# Fitting a nanobody to the helix and strand face of an Escherichia coli glycosyltransferase

This site on an Escherichia coli glycosyltransferase posed a mixed chemical problem. A helix displayed an aromatic ring among charged and polar side chains, while the neighbouring strand offered backbone hydrogen bonds and an arginine. A binder had to cover the nonpolar surface without leaving buried polar groups unpartnered.

Target sequence: MNDSSRSFSVLMSLYYKEDPVYLDSCFASLANQLLLPTEIVCVFDGPLNAELESVVFKWSEKLNITIVRLPVNVGLGNALNNGLAHCSFDIVARMDSDDICLPERFQKQIPLFLVIKTLYC

Starting nanobody: QVQLQESGGGSVQAGGSLKLSCAASGRDIDIEQMGWFRQAPGQDREFVATILESGTPFYADSVKGRFTISRDNAKNTGYLQMNSLKPEDTAVYYCAALSELPDDEFVLKQYWGQGTQVTVSS

Here is the predicted structure of the unmutated complex.
Amino acid sequence: MNDSSRSFSVLMSLYYKEDPVYLDSCFASLANQLLLPTEIVCVFDGPLNAELESVVFKWSEKLNITIVRLPVNVGLGNALNNGLAHCSFDIVARMDSDDICLPERFQKQIPLFLVIKTLYC
Amino acid sequence: QVQLQESGGGSVQAGGSLKLSCAASGRDIDIEQMGWFRQAPGQDREFVATILESGTPFYADSVKGRFTISRDNAKNTGYLQMNSLKPEDTAVYYCAALSELPDDEFVLKQYWGQGTQVTVSS
């Protein structure tokens, strides 16, 4: 459905202790959304292990993932601030690496943000 | 930007072998990961294998033990040795690479080749 006016970014951060099984499930839930994210900005908050990197590579086929790789761990807040600067759209949905989204999450949420943004602009 | 060119596809009989190559070219390229996906007619594209810059490989269960991924970092080229081929391996094989953007070394993007056909006949 929906043209470029419903474009939005998903912003998330990973660090080396993330569980690759949970990350795989998180990406699977994003790929199963009725309204797909236009992009995912995925911050590598310091070096990751090889298994985590392979999961991100695998899901880059179905999801438009942009990786922001930080050379050292700077913590969640700073990592997300770095990632935010690389988001291409005004609407940004934050997602933890172990979140599982129901298929209708963005279909329901994104139109609400577009209405609010229009009222303030 | 990074350009990827696959080669080495073709037709073989079941039990045969093929070796695919993926040459990356571009200005100031730094390939963090290279890998292969495949798409059979009427199917979704599926992950086959990836290899990190360190040389650590990962494989889909369906090809583990039969396929070997490798890379030559000096040539920016990845390879997929496919042994004991089955008719089910028939697909278009796509190379993918994760590389730094030219003007922002902190940002990585995934790039895709055009695909090379592999056909395995009974």

All structures and binding effects here were computational predictions, with no experimental measurements behind them. Numbering runs sequentially along each chain rather than following an antibody scheme. Target residues are labelled as such; all others belong to the nanobody.

In the starting model, framework and loop residues surrounded target Phe57 on the helix, while the CDR3 backbone paired with target Ile67 and Arg69 on the strand. Each step was built on and compared with the current lead, initially this design.

## The helix and the adjoining strand

Step 1 put glycine in place of Thr56 in CDR2, with phenylalanine in place of Leu98 and tyrosine in place of Leu108 in CDR3. The predicted effect was positive, and this became the current lead. Phe98 kept leucine's contacts with target Phe57 and Ile67 and extended to target Ser60 and Ile65, plausibly filling the space between helix and strand better. Tyr108 retained the backbone bond to target Ile67, while Gly56 largely withdrew from target Ala50. No substitution could be credited individually.

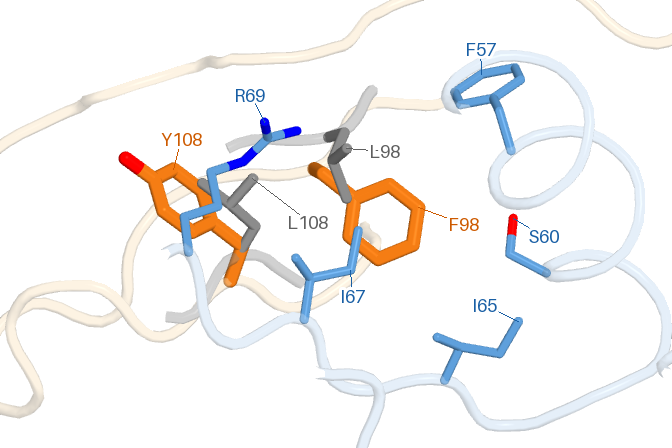
Tyrosine in place of Leu108 and phenylalanine in place of Leu98 near target Phe57, Ile67 and Arg69, with old side chains gray, new ones orange and target residues blue. Here and below, any dashes link polar atoms that lie close in one sampled model; the description keeps to bonds found in a majority of the models.

Step 2 combined serine in place of Gln33 in CDR1, tyrosine in place of Phe58 in CDR2 and aspartate in place of Tyr108. Its predicted effect was strongly negative. The shorter Ser33 lost glutamine's hydrogen bonds to target Glu53, and Tyr58 lost contact with target Glu51. Asp108 formed a salt bridge with target Arg69, but that apparently could not offset the losses.

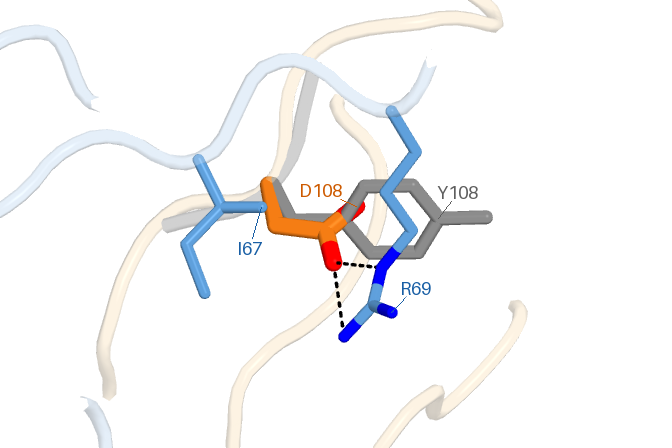
Aspartate in place of Tyr108, beside target Ile67 and Arg69.

In step 3, lysine in place of Gly56, leucine in place of Phe58 and leucine in place of Phe106 in CDR3 had a negative predicted effect. Lys56 remained peripheral, Leu58 added contact with target Ala50, and Leu106 preserved the backbone bond to target Arg69. Elsewhere, Gln33 lost a hydrogen bond and the charge pairings shifted, leaving no clear cause.

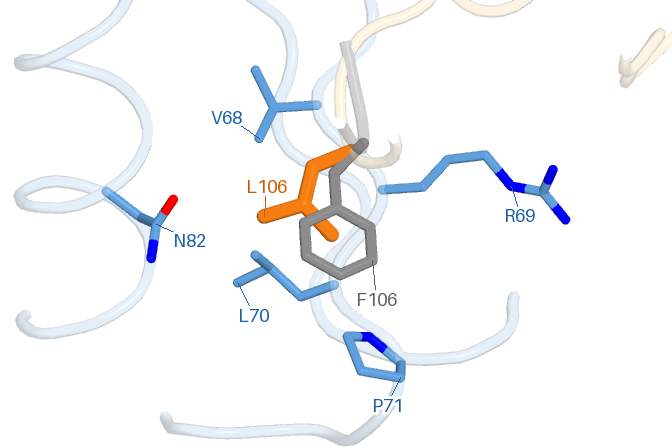
Leucine in place of Phe106, near target Val68, Arg69 and Pro71.

Step 4 introduced only valine in place of Phe58. The predicted effect was positive, making this the current lead. Valine kept contact with target Ser54 and exchanged target Glu51 for Ala50. A compact, branched side chain may have suited these small helix residues, although leucine had also reached them. The gain came despite losing the salt bridge from Glu32 to target Arg69 and a hydrogen bond from Gln33 to target Glu53.

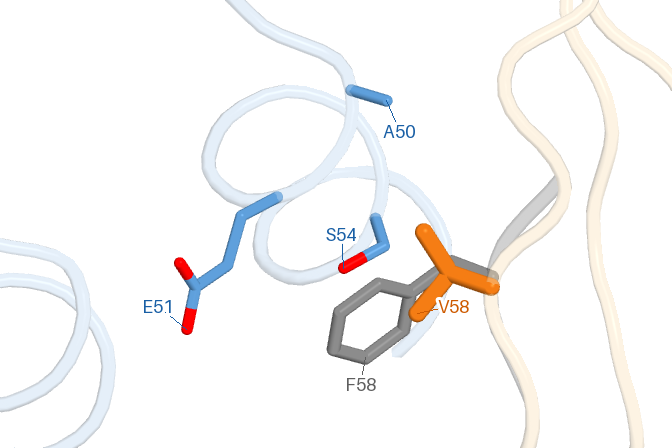
Valine in place of Phe58, facing target Ala50, Glu51 and Ser54.

For step 5, tyrosine in place of Asp104 and tryptophan in place of Phe106, both in CDR3, gave a neutral predicted effect, and the current lead stayed. Position 104 still only grazed target His86. Tryptophan kept the backbone bond and spread from target Pro71 onto Arg69 and Leu70, but the extra coverage brought no evident benefit.

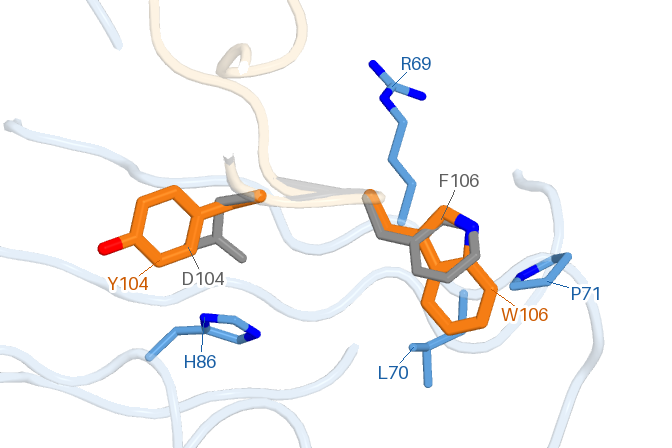
Tryptophan in place of Phe106 and tyrosine in place of Asp104, with target Arg69, Leu70, Pro71 and His86.

Step 6 placed phenylalanine in place of Leu52 in CDR2, with a negative predicted effect. The ring met the same target residues, Ala50 and Glu53, while Gln33 lost its close contact with that glutamate. Extra nonpolar bulk probably fitted poorly beside a carboxylate.

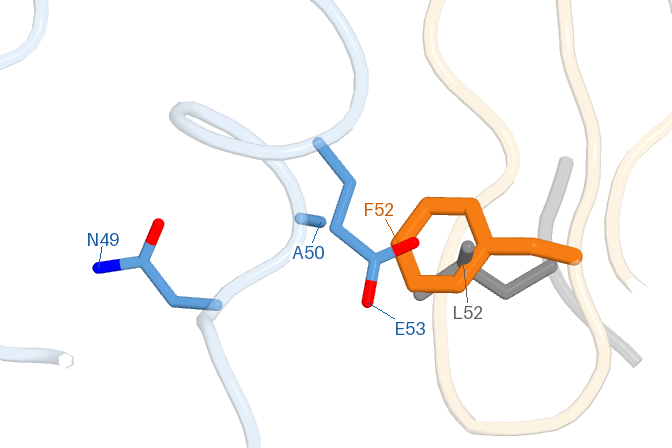
Phenylalanine in place of Leu52, near target Asn49, Ala50 and Glu53.

## CDR3 along the strand

Step 7 was glycine in place of Tyr108, and the predicted effect was strongly negative. Tyrosine had rested against target Arg69 and bonded through its backbone to target Ile67; glycine held neither contact. The nanobody shifted, and framework residues Phe37 and Phe47 lost some helix contacts. Leucine, tyrosine and aspartate had all supported the backbone bond, suggesting that glycine's flexibility or missing side chain undermined the pairing.

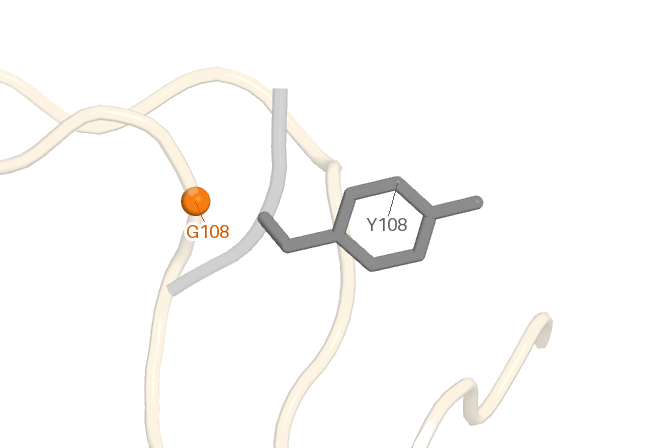
Glycine in place of Tyr108, with the earlier binder laid onto the new pose and no target residue near enough to draw.

Arginine in place of Lys109 left the prediction essentially unchanged in step 8 and was not retained. It kept the positive charge and the contact with target Thr66, adding a hydrogen bond there that apparently mattered little.

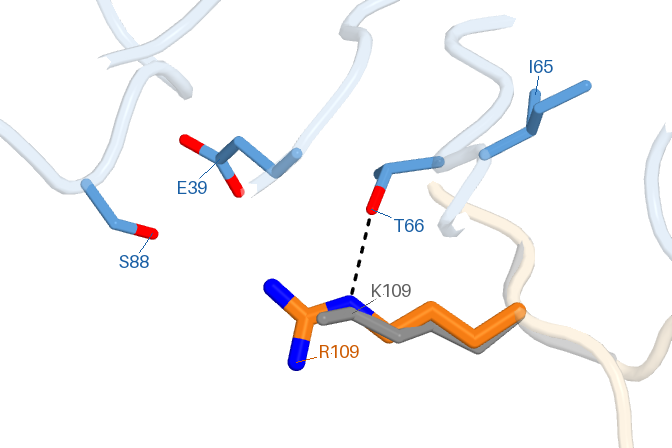
Arginine in place of Lys109, near target Glu39, Ile65 and Thr66.

## The loops around the helix

Step 9 paired asparagine in place of Leu52 with phenylalanine in place of Gln110 in CDR3. With a positive predicted effect, it became the current lead. Asn52 gave up target Ala50 but hydrogen-bonded to target Glu53, offering the carboxylate a partner that leucine could not. Phe110 traded a hydrogen bond to target Ser60 for contact with target Phe57. Meanwhile Phe98 reached target Val56, and the nanobody's own Glu53 formed a salt bridge with target Arg69. Either substitution, or both, could have been responsible.

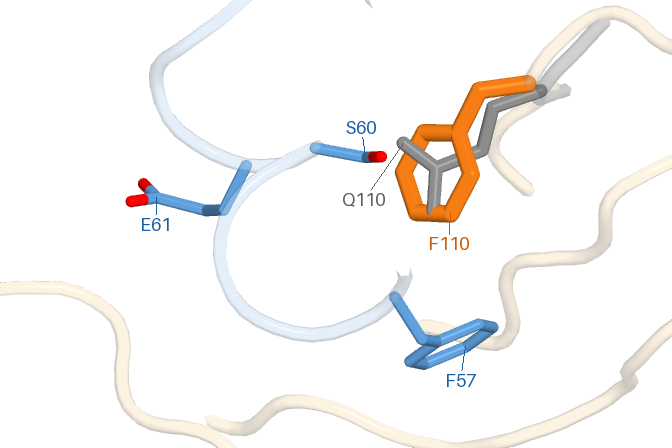
Phenylalanine in place of Gln110, beside target Phe57, Ser60 and Glu61.

Step 10 brought lysine in place of Asn52, tryptophan in place of the nanobody's Glu53 and glutamine in place of Val107. Together their predicted effect was negative. Lys52 made a salt bridge with target Glu53, but Trp53 found no stable partner to replace target Arg69. Gln107 moved from target His86 to Thr66, and Phe98 lost target Val56 and Ile65. Looser nonpolar packing may have outweighed the new charge pair.

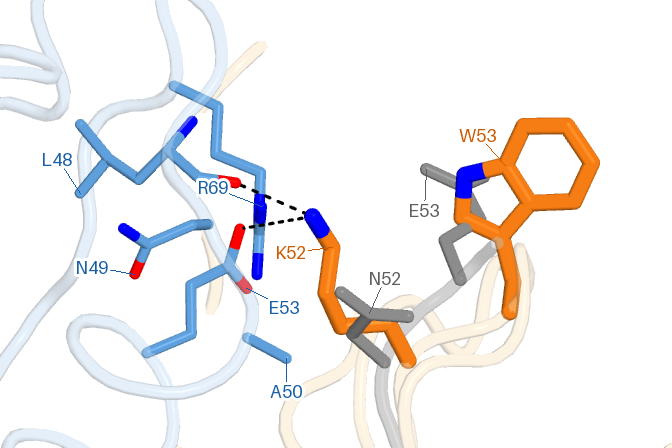
Lysine in place of Asn52 and tryptophan in place of nanobody Glu53, near target Leu48, Glu53 and Arg69.

In step 11, serine in place of Gly56, tyrosine in place of Phe106 and arginine in place of Phe110 were neutral in predicted effect, so the current lead stood. Ser56 stayed marginal and Tyr106 kept the backbone bond. Arg110 left target Phe57 but hydrogen-bonded to the backbone of target Ser60, perhaps an even exchange.

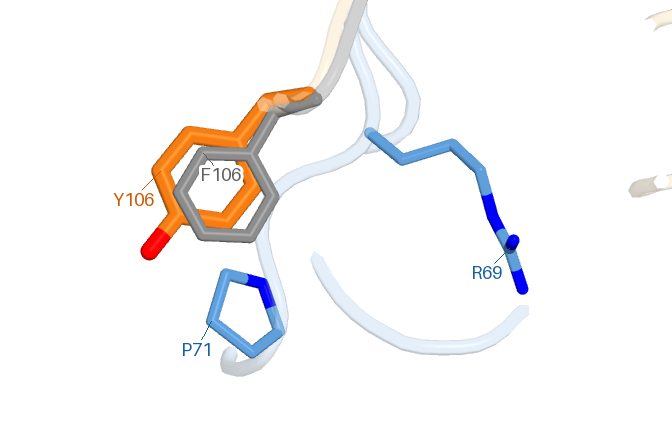
Tyrosine in place of Phe106, beside target Arg69 and Pro71.

## The space between helix and strand

Step 12 combined phenylalanine in place of Met34 in CDR1 with valine in place of Ala96 and tyrosine in place of Phe98 in CDR3. The predicted effect was strongly negative. Contacts at 34 and 96 hardly changed, but Tyr98 abandoned target Val56, Phe57, Ser60 and Ile65 and hydrogen-bonded to target Arg69. Its hydroxyl may have been unwelcome in the nonpolar recess, though crowding by the other substitutions remained possible.

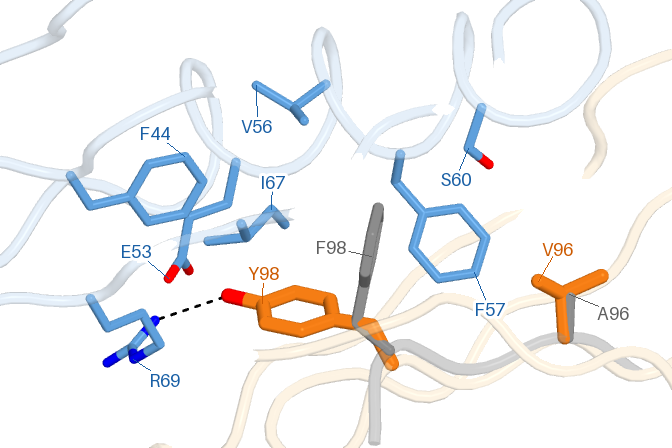
Tyrosine in place of Phe98 and valine in place of Ala96, among target Val56, Phe57, Ile67 and Arg69.

Step 13, leucine in place of Gly35 in CDR1, also had a strongly negative predicted effect. Glycine had only brushed target Phe57, yet with leucine the complex could not be modelled reliably. The absence of a side chain probably left room for the target's ring.

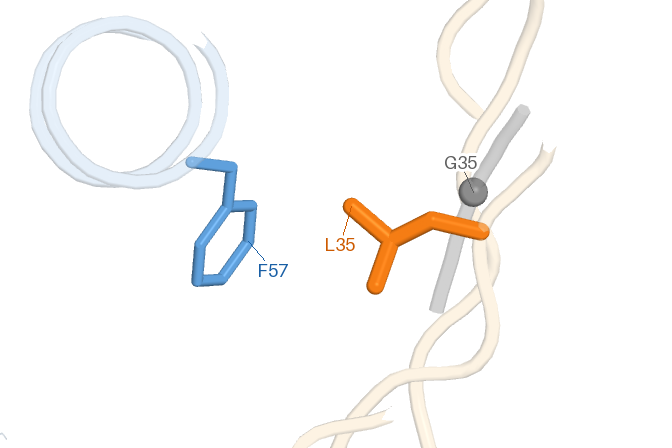
Leucine in place of Gly35, with target Phe57.

Step 14 used histidine in place of Glu32 in CDR1 and asparagine in place of Phe106; the predicted effect was neutral, and neither was kept. His32 stayed against target Arg69 and removed a close approach of like charges with target Glu53, while Ala96 lost target Phe57. Even the small, polar Asn106 maintained the backbone bond, suggesting that this position worked mainly through its main chain.

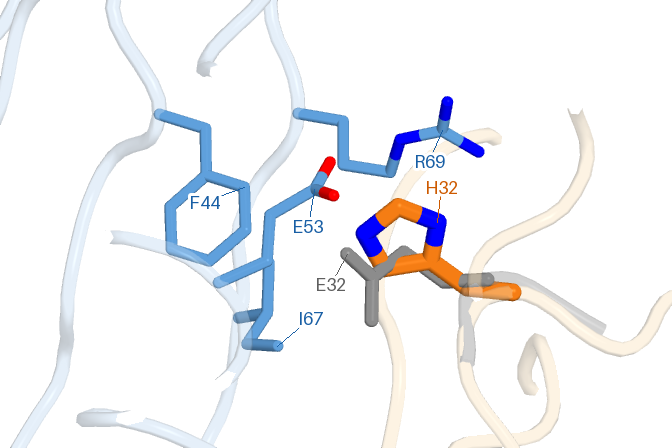
Histidine in place of Glu32, near target Glu53, Ile67 and Arg69.

A set of isoleucine in place of Thr50 in CDR2, arginine in place of Phe98 and isoleucine in place of Phe106 gave step 15 a strongly negative predicted effect. The binding orientation shifted. Ile50 lost target Ser54, while Ile106 held the backbone bond. Arg98 exchanged all of phenylalanine's packing for a salt bridge with target Glu53, uncomfortably close to the positive target Arg69. Vacating the recess was a likely cost.

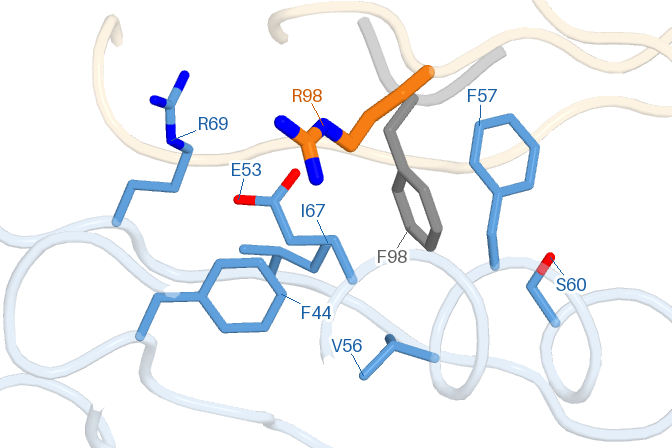
Arginine in place of Phe98, among target Glu53, Phe57, Ile67 and Arg69.

Step 16 joined leucine in place of Phe98, leucine in place of Phe106 and proline in place of Lys109. The predicted effect was strongly negative, with no dependable binding arrangement. Both leucines had appeared in earlier modelled complexes, which cast suspicion on proline. It could not replace lysine's hydrogen bond to target Thr66 and may have distorted the paired CDR3 backbone.

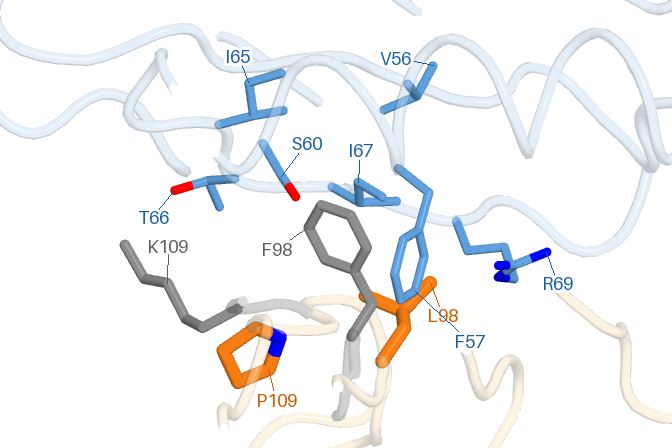
Leucine in place of Phe98 and proline in place of Lys109, near target Phe57, Thr66 and Ile67.

## The rim around target Phe57

In step 17, leucine in place of Thr50, threonine in place of Asp104 and isoleucine in place of Phe110 produced a strongly negative predicted effect. The nanobody's placement was too uncertain to assign contacts. Thr50 and Phe110 had both touched target Phe57, so reshaping its surroundings seemed a likelier cause than changing the peripheral Asp104.

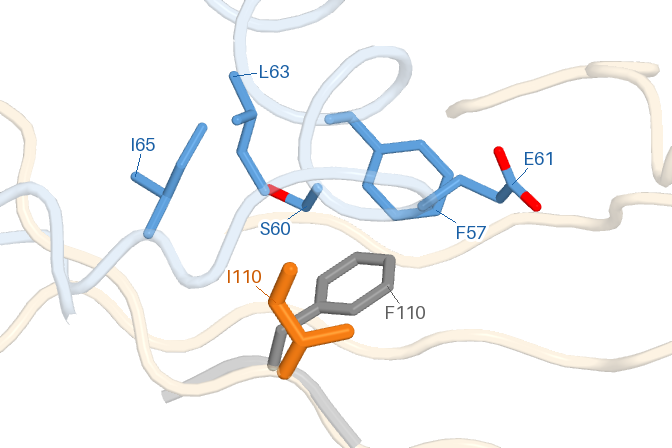
Isoleucine in place of Phe110 near target Phe57, Ser60 and Glu61, with the variant laid onto the earlier design's pose.

Step 18 put asparagine in place of Gly56, glutamine in place of Ala96 and leucine in place of Phe110. Here the predicted effect was negative. Asn56 hardly engaged the target, and Gln96 still met target Phe57, now with a larger, polar group. Leu110 kept target Ser60 but lost the ring, without the hydrogen bond that arginine had supplied. Either of the last two substitutions could have hurt.

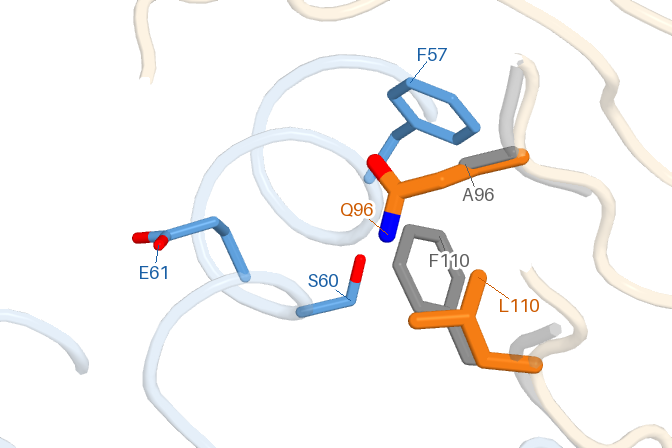
Leucine in place of Phe110 and glutamine in place of Ala96, near target Phe57, Ser60 and Glu61.

## What the site favored

The best design came from step 9 and carried Asn52, Gly56, Val58, Phe98, Tyr108 and Phe110. Its interface was modelled with confidence, and its predicted binding was far better than that of the start.

Final nanobody: QVQLQESGGGSVQAGGSLKLSCAASGRDIDIEQMGWFRQAPGQDREFVATINESGGPVYADSVKGRFTISRDNAKNTGYLQMNSLKPEDTAVYYCAAFSELPDDEFVYKFYWGQGTQVTVSS

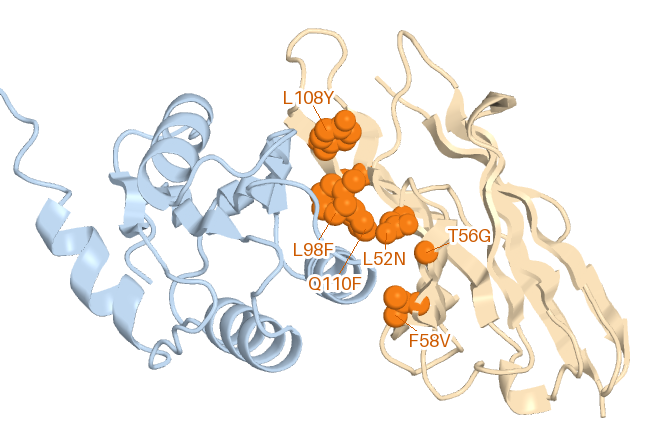
The whole final complex, with the target pale blue, the nanobody pale orange and side chains that differ from the start as orange spheres.

The predictions favored a close, largely nonpolar enclosure for target Phe57: phenylalanine at 98, framework Phe37 and Phe47, no side chain at 35, and probably small residues at 50 and 96. Phenylalanine suited 110, although arginine appeared tolerable. Along the helix, they favored compact valine at 58 and neutral hydrogen-bond donors, Gln33 and Asn52, facing target Glu53. Along the strand, they favored backbone pairing through 106 and 108, with tyrosine at 108 lying against target Arg69. Positions 56, 104 and 106 seemed permissive of different side chains.

The predictions argued against bulk at 35, an aromatic ring at 52 and glycine at 108. Less certainly, because they came in combinations, they disfavored polar or charged groups at 98 and proline at 109. New salt bridges did not rescue designs that gave up packing around the helix and strand.